# A minibinder against the transcriptional activator RhaR

The starting design was a 91-residue minibinder that laid its first strand alongside a strand of its target, the HTH-type transcriptional activator RhaR from Planctomycetota. All structures and binding outcomes described here were predicted by computation, and none was measured.

Target sequence: MPKQRLTDRALQENLPEWGVLVLESHHSPQFTMEWREHRFLKLVYVLRGRGVLEFQDRVYHFESGDLVIVPPLTANRITDAPDAASSLYVCCIDPSLFAFDGGLIDRLRCGLVAGNPHFSNRVATQLRRMRHHQVSGDATRPVSMVASALRIVEWVMQLGGSSAEADVSRGRRSNDRELVEDYVARLATEFYEASTIDAAAASLGLSRRAFTKLFQEVTGSTWLTHVRRLAINHAKHQLAQTNLSIASVAFECGFNDLSTFYRQFKSQVGVAPKSYRQSIEAD

Starting binder sequence: SNDEDFRALVRALIKEAEEKLDVLFKEIFGGVGFAAFHMLILNPSDQKDGKLKWIVRLTTKSKKVYERAVSKEKYDKVWATIDIYLDLLPL

In silico complex, binder last:
């Protein structure tokens, strides 16, 4: 008889020596679960879906892009909306990583962190990097995993401090175009880290209107169209040069959902990703 | 039409993913197929002995839990296929 693990304790992952692990949890339609708790800190990113997160004394409604903080030894339960199936990145962090500040975890707000698109994209980018290192098994993964986990914790702590610091009072000099040109040059190699147009504008100290105008002048297209063009060009290369699945290619290129990837790929390339790969293999 | 072509592609990819997952689940979990799927956890777990283990855990609709260490190749196939299935399913 094959051995089975039939308890909630089988869901308590053995964290690696460096104390950080990212796993994926994928739900079938009409998902429900029993109450669970773990000995590690969980940062749960909602990759897709919507539903209800319950703690014993609070209920939160989550949707795609949300981050949930579950402290150690905190009973919790997820119930998906009836018409949605959720997928989650679950970043598990050993509390011993915070031994330098024994109160840090207690100061993190338990529950839902409803991020703006900028925050959500930055978190997703770090989790994708962590997943890449885990899957490839490269020698830098312990350091890269810890660095990314602590970066997300830092951002959560910053949100708890102040909400208004990103005020964009214009005092810009005549070199604003040069800032956008430099940004465009960096985007060619960093497109998968692109967050939102508002975040891009803010990073340069520009209003959204000024950034949008200058970006159009520099590139001839909108920010979103340009980023998607770079992503699809990279996807073409990956489909031609690797055996990665279509979904893996889409994820590596920064797409959050496969339907958007398929539509954008077909729109720009003229055929579906699978057909494109097959045409190259036949040659 | 392009809309009909797109929807047909989506349906074909969903069906392909279901068939692939059914084969993979039966191979990994000893006859437990895709129809039983309730929750799937994918965990590329490092072990203290320095070996990387590719853990796949299936919770069935009847709440039974199966956990297996699999080859990286099988892990990657499950990972890619479940992602396609779930992303396309609401369409």
């Amino acid at each position: 008889m094959p051995k089975q693990r039939l308890t909630d304790r089988a869901l308590q992952e053995n964290l690696p020596e460096w104390g950080v692990l990212v796993l994926e949890s994928h739900h079938s339609p009409q998902f429900t679960m029993e109450w669970r708790e773990h000995r590690f800190l969980k940062l749960v990113y909602v990759l897709r879906g919507r539903g209800v997160l319950e703690f014993q004394d609070r209920v939160y409604h989550f949707e795609s892009g949300d981050l949930v903080i579950v402290p150690p030894l905190t009973a919790n339960r997820i119930t998906d909306a009836p018409d949605a199936a959720s997928s989650l990145y679950v970043c598990c962090i050993d509390p011993s990583l915070f031994a330098f500040d024994g109160g840090l975890i207690d100061r993190l707000r338990c529950g839902l962190v409803a991020g703006n698109p900028h925050f959500s994209n930055r978190v997703a980018t770090q989790l994708r990097r962590m997943r890449h290192h885990q899957v490839s098994g490269d020698a830098t993964r312990p350091v890269s995993m810890v660095a990314s986990a602590l970066r997300i914790v830092e951002w959560v702590m910053q949100l708890g401090g102040s909400s208004a610091e990103a005020d964009v009072s214009r005092g810009r000099r005549s070199n604003d175009r040069e800032l956008v040109e430099d940004y465009v040059a960096r985007l060619a190699t960093e497109f998968y880290e692109a967050s939102t147009i508002d975040a891009a504008a803010a990073s340069l100290g520009l209003s959204r209107r000024a950034f949008t105008k200058l970006f159009q002048e520099v590139t001839g297209s909108t920010w979103l169209t340009h980023v998607r063009r770079l992503a699809i060009n990279h996807a073409k290369h990956q489909l031609a040069q690797t055996n990665l699945s279509i979904a893996s290619v889409a994820f590596e290129c920064g797409f959050n959902d496969l339907s958007t990837f398929y539509r954008q790929f077909k729109s720009q390339v003229g055929v579906a990703p699978k057909s494109y790969r097959q045409s190259i293999e036949a040659d | 039409s392009n809309d009909e072509d797109f929807r047909a592609l989506v349906r074909a990819l969903i069906k392909e993913a279901e068939e692939k997952l059914d084969v993979l689940f039966k191979e990994i979990f000893g006859g437990v197929g895709f129809a039983a799927f309730h929750m799937l956890i994918l965990n590329p777990s490092d072990q203290k002995d320095g070996k990387l283990k590719w853990i796949v855990r299936l919770t069935t609709k009847s709440k039974k839990v199966y956990e297996r260490a699999v080859s990286k190749e099988k892990y990657d196939k499950v990972w890619a296929t479940i992602d396609i299935y779930l992303d396309l399913l609401p369409l």

Binder residues H38, L40 and L42 formed backbone hydrogen bonds with target S28, H26 and E24, respectively. The binder's second helix lay against target H26 and R48, while its W54 met target V135 and its D46 reached target W18 and R141. Each round edited the best design so far, called the baseline, and was judged against it.

## The strand's entrance and the second helix

Round 1 made the edit F37D, replacing a loop phenylalanine that rested against target H26, H27 and S28. The variant ranked far lower, and no reliable bound arrangement emerged. A small, charged side chain probably could not replace the broad surface of the ring.

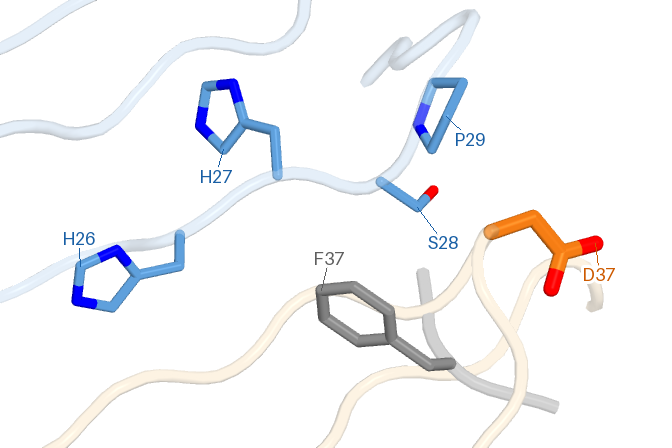
F37D is laid onto the earlier pose beside target H26, H27 and S28, with the old side chain gray, the new one orange and target residues blue. The close-ups each come from a single predicted structure, whose polar contacts are dashed; the text follows the consensus of the predictions, so the two can differ.

Round 2 introduced L86M in the second helix, where leucine touched target H26 and R48. This edit was predicted to strengthen binding and entered the baseline. Methionine kept both neighbors and added target A85 and S86, suggesting that its longer, flexible chain fitted the surface better. The pose shifted, and binder E16 lost its salt bridge to target K274.

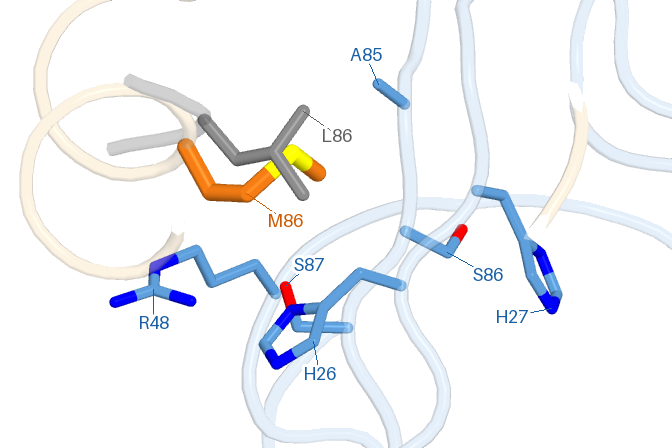
L86M is shown with target H26, R48, A85 and S86.

## The second and third strands

In round 3, L52I altered a second-strand residue that only grazed target Q134 and G137. The ranking hardly moved, so the baseline stood. Isoleucine made the same faint contacts, as seems reasonable for an exchange of similar hydrophobic side chains at the rim of an interface.

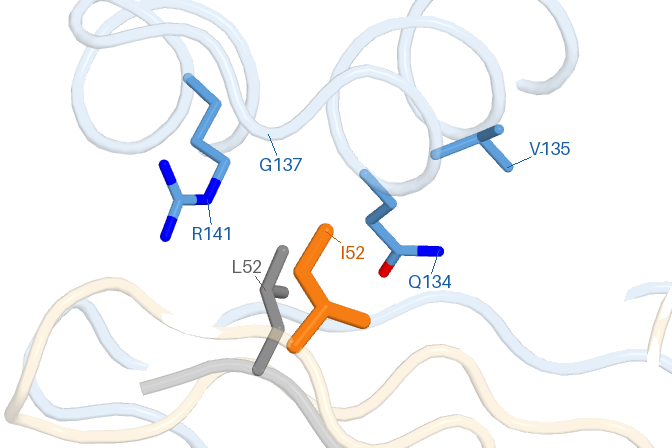
L52I is shown near target Q134, V135 and G137.

Round 4 tested E67Q on the third strand, where glutamate lay just within reach of target A10. Predicted binding was essentially unchanged, and the edit was not kept. Glutamine found no lasting partner, so the charge here apparently mattered little.

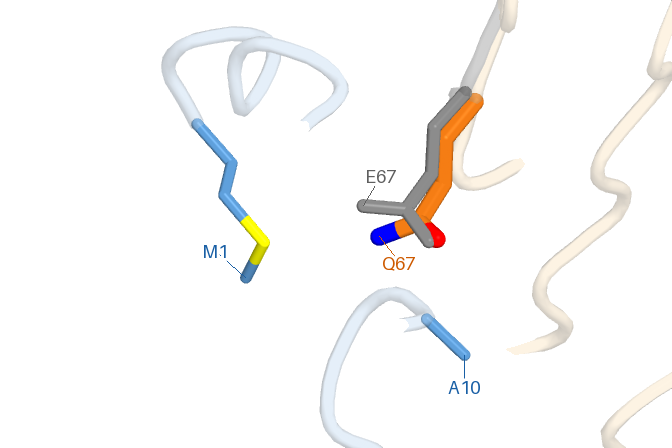
E67Q appears with target M1 and A10.

## The paired strand and the helix end

Round 5 combined H38T/M39A/D46T. Binder H38 had hydrogen-bonded to target S28 and T32 and touched F31, binder M39 had lain against target H27 and F31, and binder D46 had touched target W18 and formed a salt bridge with R141. The combination ranked worse.

Binder T38 kept only the bonds to target S28, and A39 kept only target F31. Binder T46 met target P16 and W18 but lost the salt bridge. Smaller side chains may have left the patch around target F31 poorly covered, although no edit was isolated.

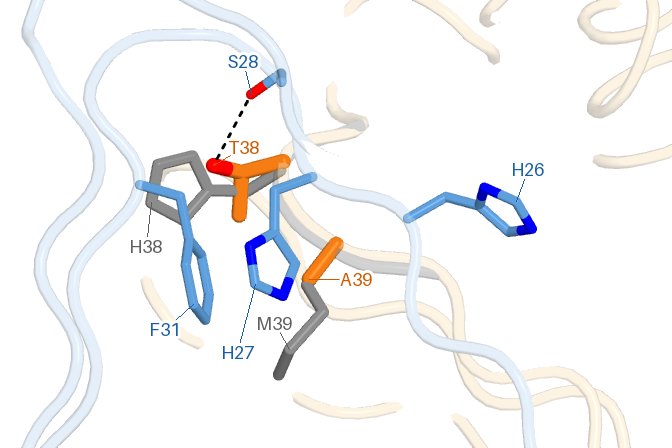
H38T and M39A are shown by target H27, S28 and F31, with the old binder laid onto the new pose.

Round 6 made P90Q near the end of the second helix, where proline had no steady contact with the target. The variant was predicted to bind more tightly and became the baseline. In a shifted pose, glutamine leaned against target R48 and hydrogen-bonded to the backbone of target A85. Its amide can donate hydrogen bonds that proline cannot, and removing proline may also have suited the helix.

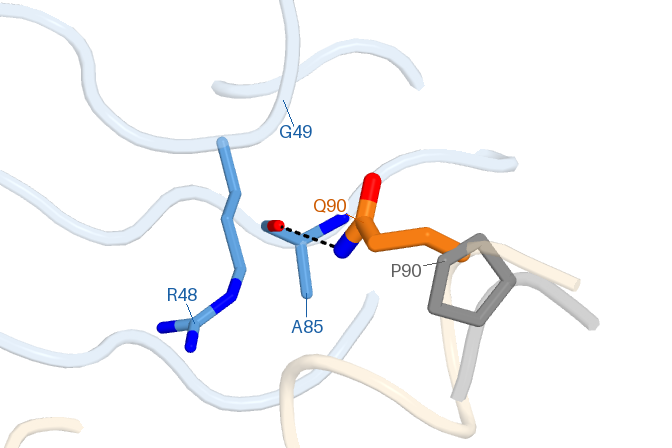
P90Q is shown with target R48, G49 and A85.

Round 7 brought together H38Y/L42Y/D83N. Binder H38 had engaged target S28, F31 and T32, L42 had paired with the backbone of target E24, and D83 had formed a salt bridge with target R48. This variant ranked far worse.

Both tyrosines lost the backbone pairing and merely brushed the target, while N83 still hydrogen-bonded to target R48. The bulky rings plausibly pushed the strands apart, though the edits could not be judged separately.

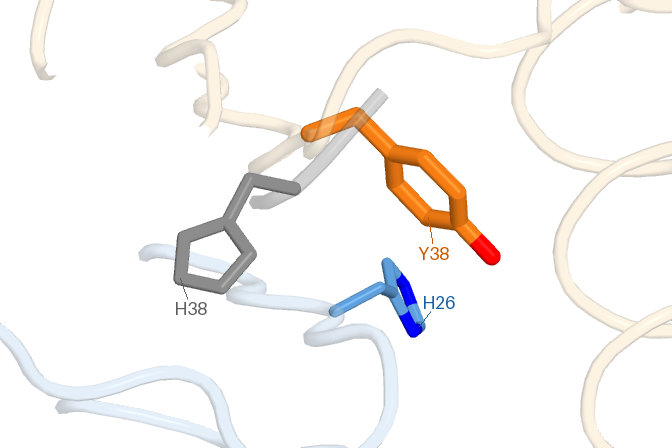
H38Y is shown near target H26, with the old binder laid onto the new pose.

## Contacts around target V135

Round 8 tested L52I/R57I/Q90V. By now binder L52 rested on target V135, R57 skimmed target L11, and Q90 met target R48 and A85. The edits were predicted to weaken binding greatly.

The pose moved, I52 lost steady contact, and I57 met target T7. Binder V90 lost the bond to target A85 and scarcely reached R48. Valine lacks an amide and is a poor helix former, making it a plausible but unproven cause.

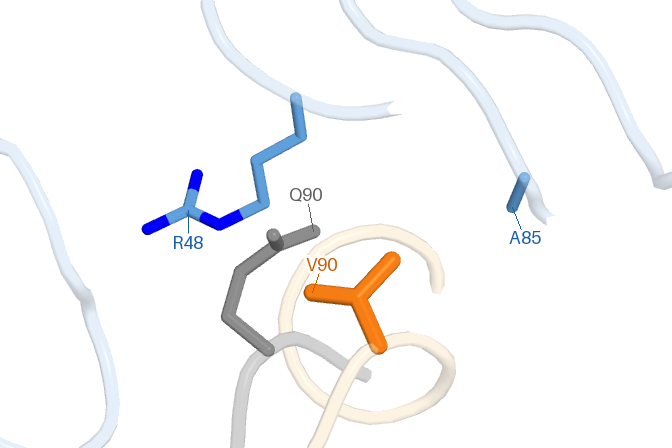
Q90V is shown with target R48 and A85, with the old binder laid onto the new pose.

In round 9, W54E replaced the second-strand tryptophan that lay against target V135. The variant ranked far lower and could not be placed on the target with confidence. A carboxylate is a poor partner for valine, and losing the large ring may also have disturbed the binder's own fold.

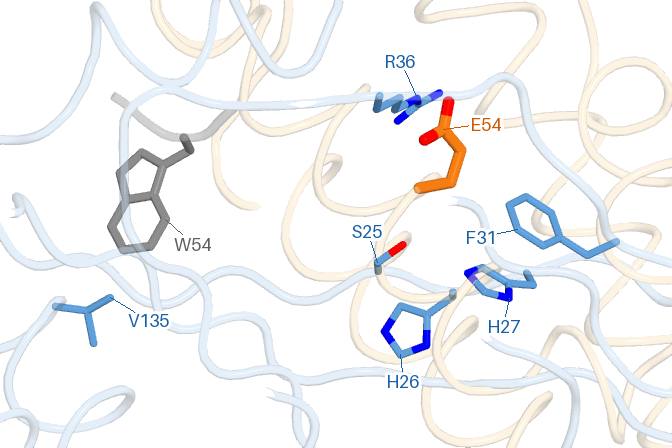
W54E is laid onto the earlier pose, with target H26, F31 and V135 among the residues drawn.

Round 10 combined D46F/K63G/Q90N. Binder D46 had contacted target W18 and R141, third-strand K63 had grazed target T32 through E34, and Q90 had engaged target R48 and A85. The result ranked about level with the baseline and was set aside.

Binder F46 settled against target Q134, V135 and R141, G63 had no stable partner, and N90 preserved the bond to target A85. New contact from the ring may have offset the lost salt bridge.

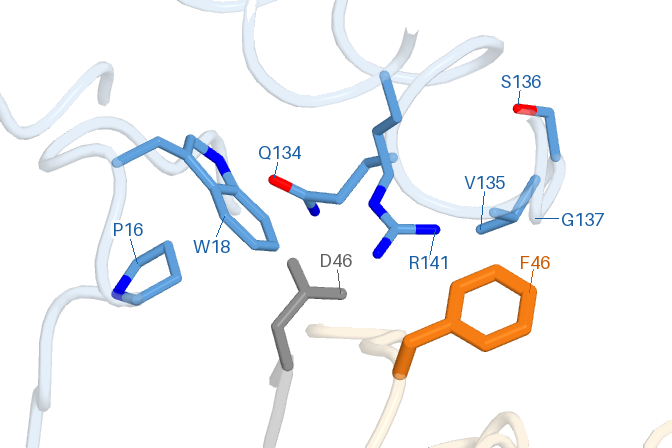
D46F is shown among target W18, Q134, V135 and R141.

## Along the paired strand

Round 11 introduced L40Y/P44Y/S45Q. Binder L40 had paired with the backbone of target H26, P44 had touched target Q134 and V135, and S45 had just reached target N14. The variant was predicted to bind much more weakly.

Binder Y40 kept its backbone bond, Y44 hydrogen-bonded to target Q134, and Q45 met target L6. However, binder H38 lost its backbone pairing with target S28, and F37 lost target H27 and S28. Accommodating the larger side chains seems to have loosened the start of the strand.

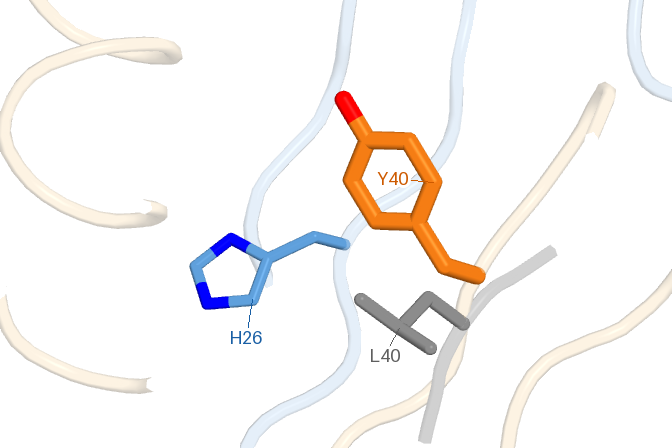
L40Y is shown beside target H26.

In round 12, L40K alone changed the leucine paired with target H26. It ranked far worse than the baseline. Lysine lay against target L23 instead, and backbone pairing with both target H26 and S28 disappeared. A side chain can evidently matter even when its residue binds through the backbone, perhaps by holding the strand in position.

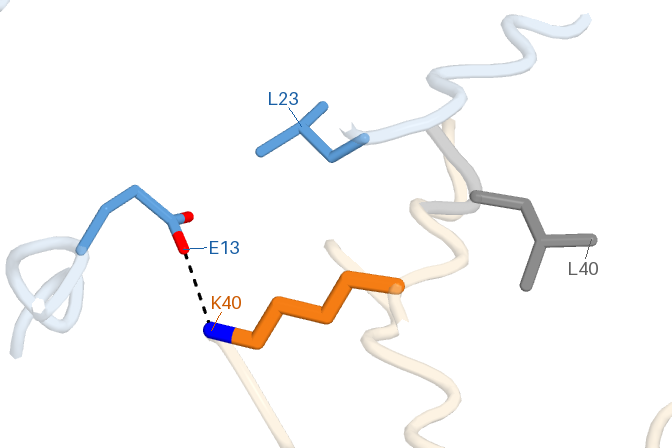
L40K is shown with target E13 and L23, with the old binder laid onto the new pose.

Round 13 tested F37M/I41M/N43E. Binder F37 had covered target H26 through S28, I41 had touched target L23 and S25, and N43 had also met target L23. The combination ranked lower.

Binder M37 kept a backbone bond to target S28 but no longer nestled against it, and M41 lost target S25. Binder E43 gained a hydrogen bond to target N14. A poorer fit of the methionines may have outweighed that gain.

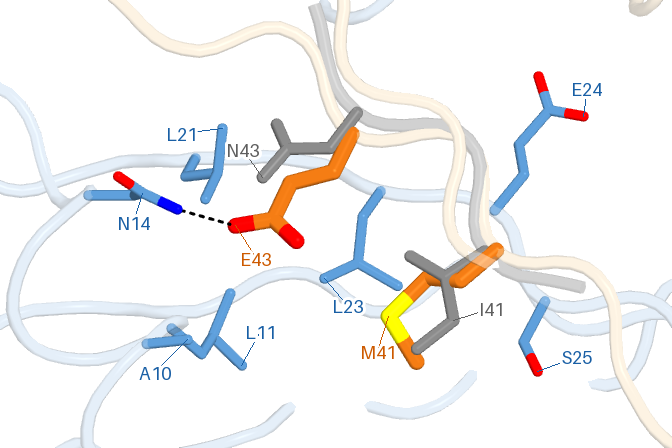
I41M and N43E are shown with target N14, L23 and S25.

## Around target R48 and W18

Round 14 reversed a charge with D83R, at the helix aspartate that formed a salt bridge with target R48. Predicted binding stayed about the same, and the baseline was retained. Arginine sat near the like charge of target R48, but formed a salt bridge with target E24 and a hydrogen bond to target Y89. These gains possibly balanced the repulsion and the contacts lost elsewhere.

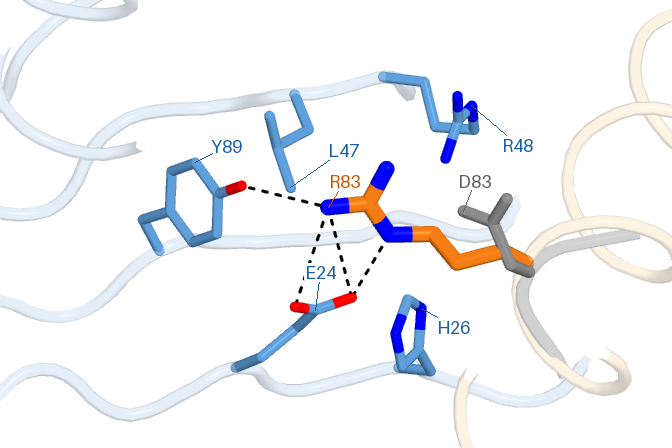
D83R appears among target E24, R48 and Y89.

Round 15 combined D46P/L52I/D83N. Binder D46 had touched target W18 and paired with the charge of R141, L52 had rested on target V135, and D83 had paired with target R48. The variant ranked higher, and all three edits were carried forward.

Binder P46 fitted against target P16, W18 and Q134, I52 kept target V135, and N83 hydrogen-bonded to target R48. In the shifted pose, the backbone of binder P44 also bonded to target Q134. Proline may suit this ring-lined patch, but the gain belonged to the set, which succeeded despite giving up salt bridges.

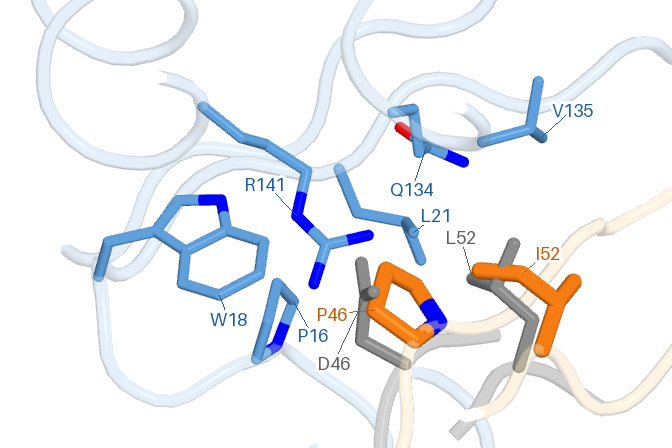
D46P and L52I are shown with target P16, W18, Q134 and V135.

## Polar side chains on the binder's sheet

Round 16 made G30N/H38K/N43E. Binder G30, in a loop, had no regular target partner, H38 had engaged target S28, F31 and T32, and N43 had touched target L23. The ranking was much the same, and the edits were dropped.

Binder N30 remained unengaged, and E43 added target L21. Binder K38 kept histidine's contacts except the side-chain bond to target S28. Flexible lysine apparently preserved contacts that the threonine and tyrosine variants had lost.

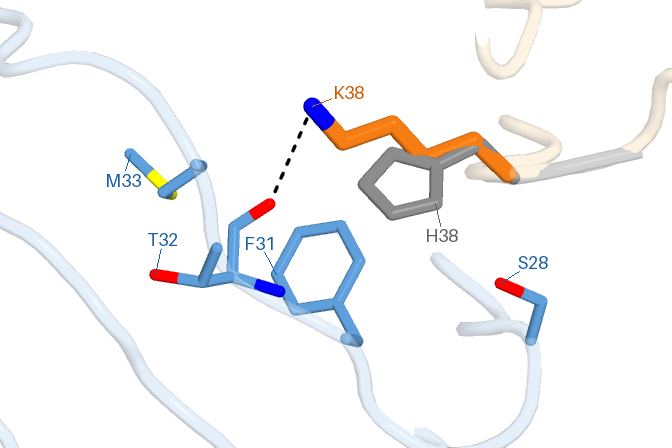
H38K is shown with target S28, F31 and T32.

Round 17 tested R57A, shortening a second-strand arginine that only brushed target A10. The variant ranked about even with the baseline, which stayed in place. Alanine made no persistent contact, suggesting that the arginine contributed little in this pose.

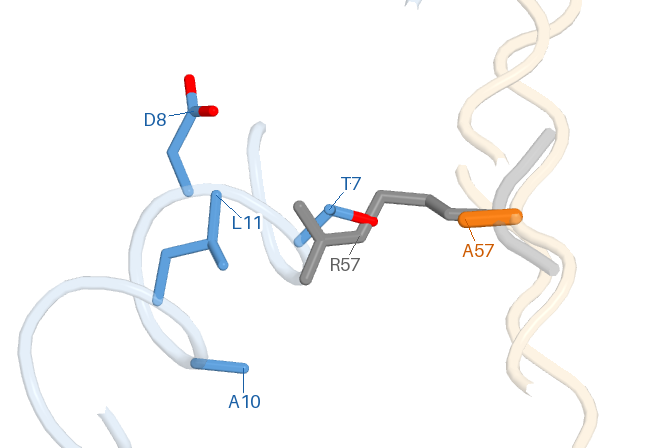
R57A is shown near target T7, A10 and L11.

## The interface as a whole

The best design came from round 15 and carried D46P/L52I/D83N/L86M/P90Q. It ranked far higher than the start, and its interface was predicted with confidence.

Final binder sequence: SNDEDFRALVRALIKEAEEKLDVLFKEIFGGVGFAAFHMLILNPSPQKDGKIKWIVRLTTKSKKVYERAVSKEKYDKVWATINIYMDLLQL

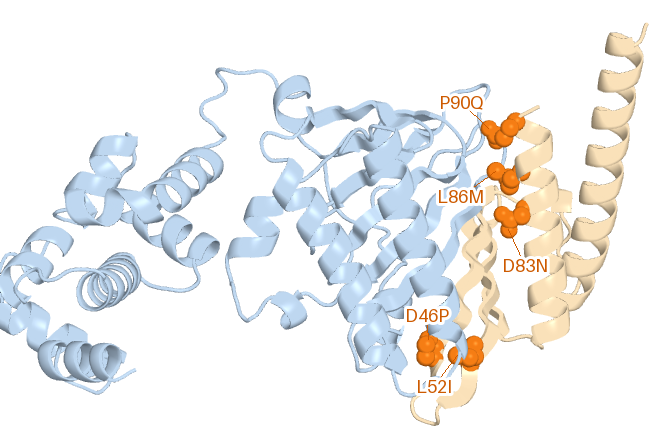
The final complex is shown with the target pale blue, the binder pale orange and side chains that differ from the start as orange spheres.

The predictions favored a binder whose positions 38, 40 and 42 paired with the backbone of target S28, H26 and E24. Around that pairing they favored phenylalanine at 37, histidine or possibly lysine at 38, and the aliphatic run from M39 to L42. Near target W18 and V135, the preferred binder surface was nonpolar, with P44, P46, I52 and W54. On the second helix, flexible methionine at 86 and an amide at 90 suited the surface around target A85, while binder position 83 tolerated either charge.

The predictions disfavored the charged replacements F37D, L40K and W54E, each very costly alone. With less certainty, because the edits came in groups, they also argued against tyrosines along the paired strand, small side chains at binder positions 38 and 39, methionines at 37 and 41, and valine at 90.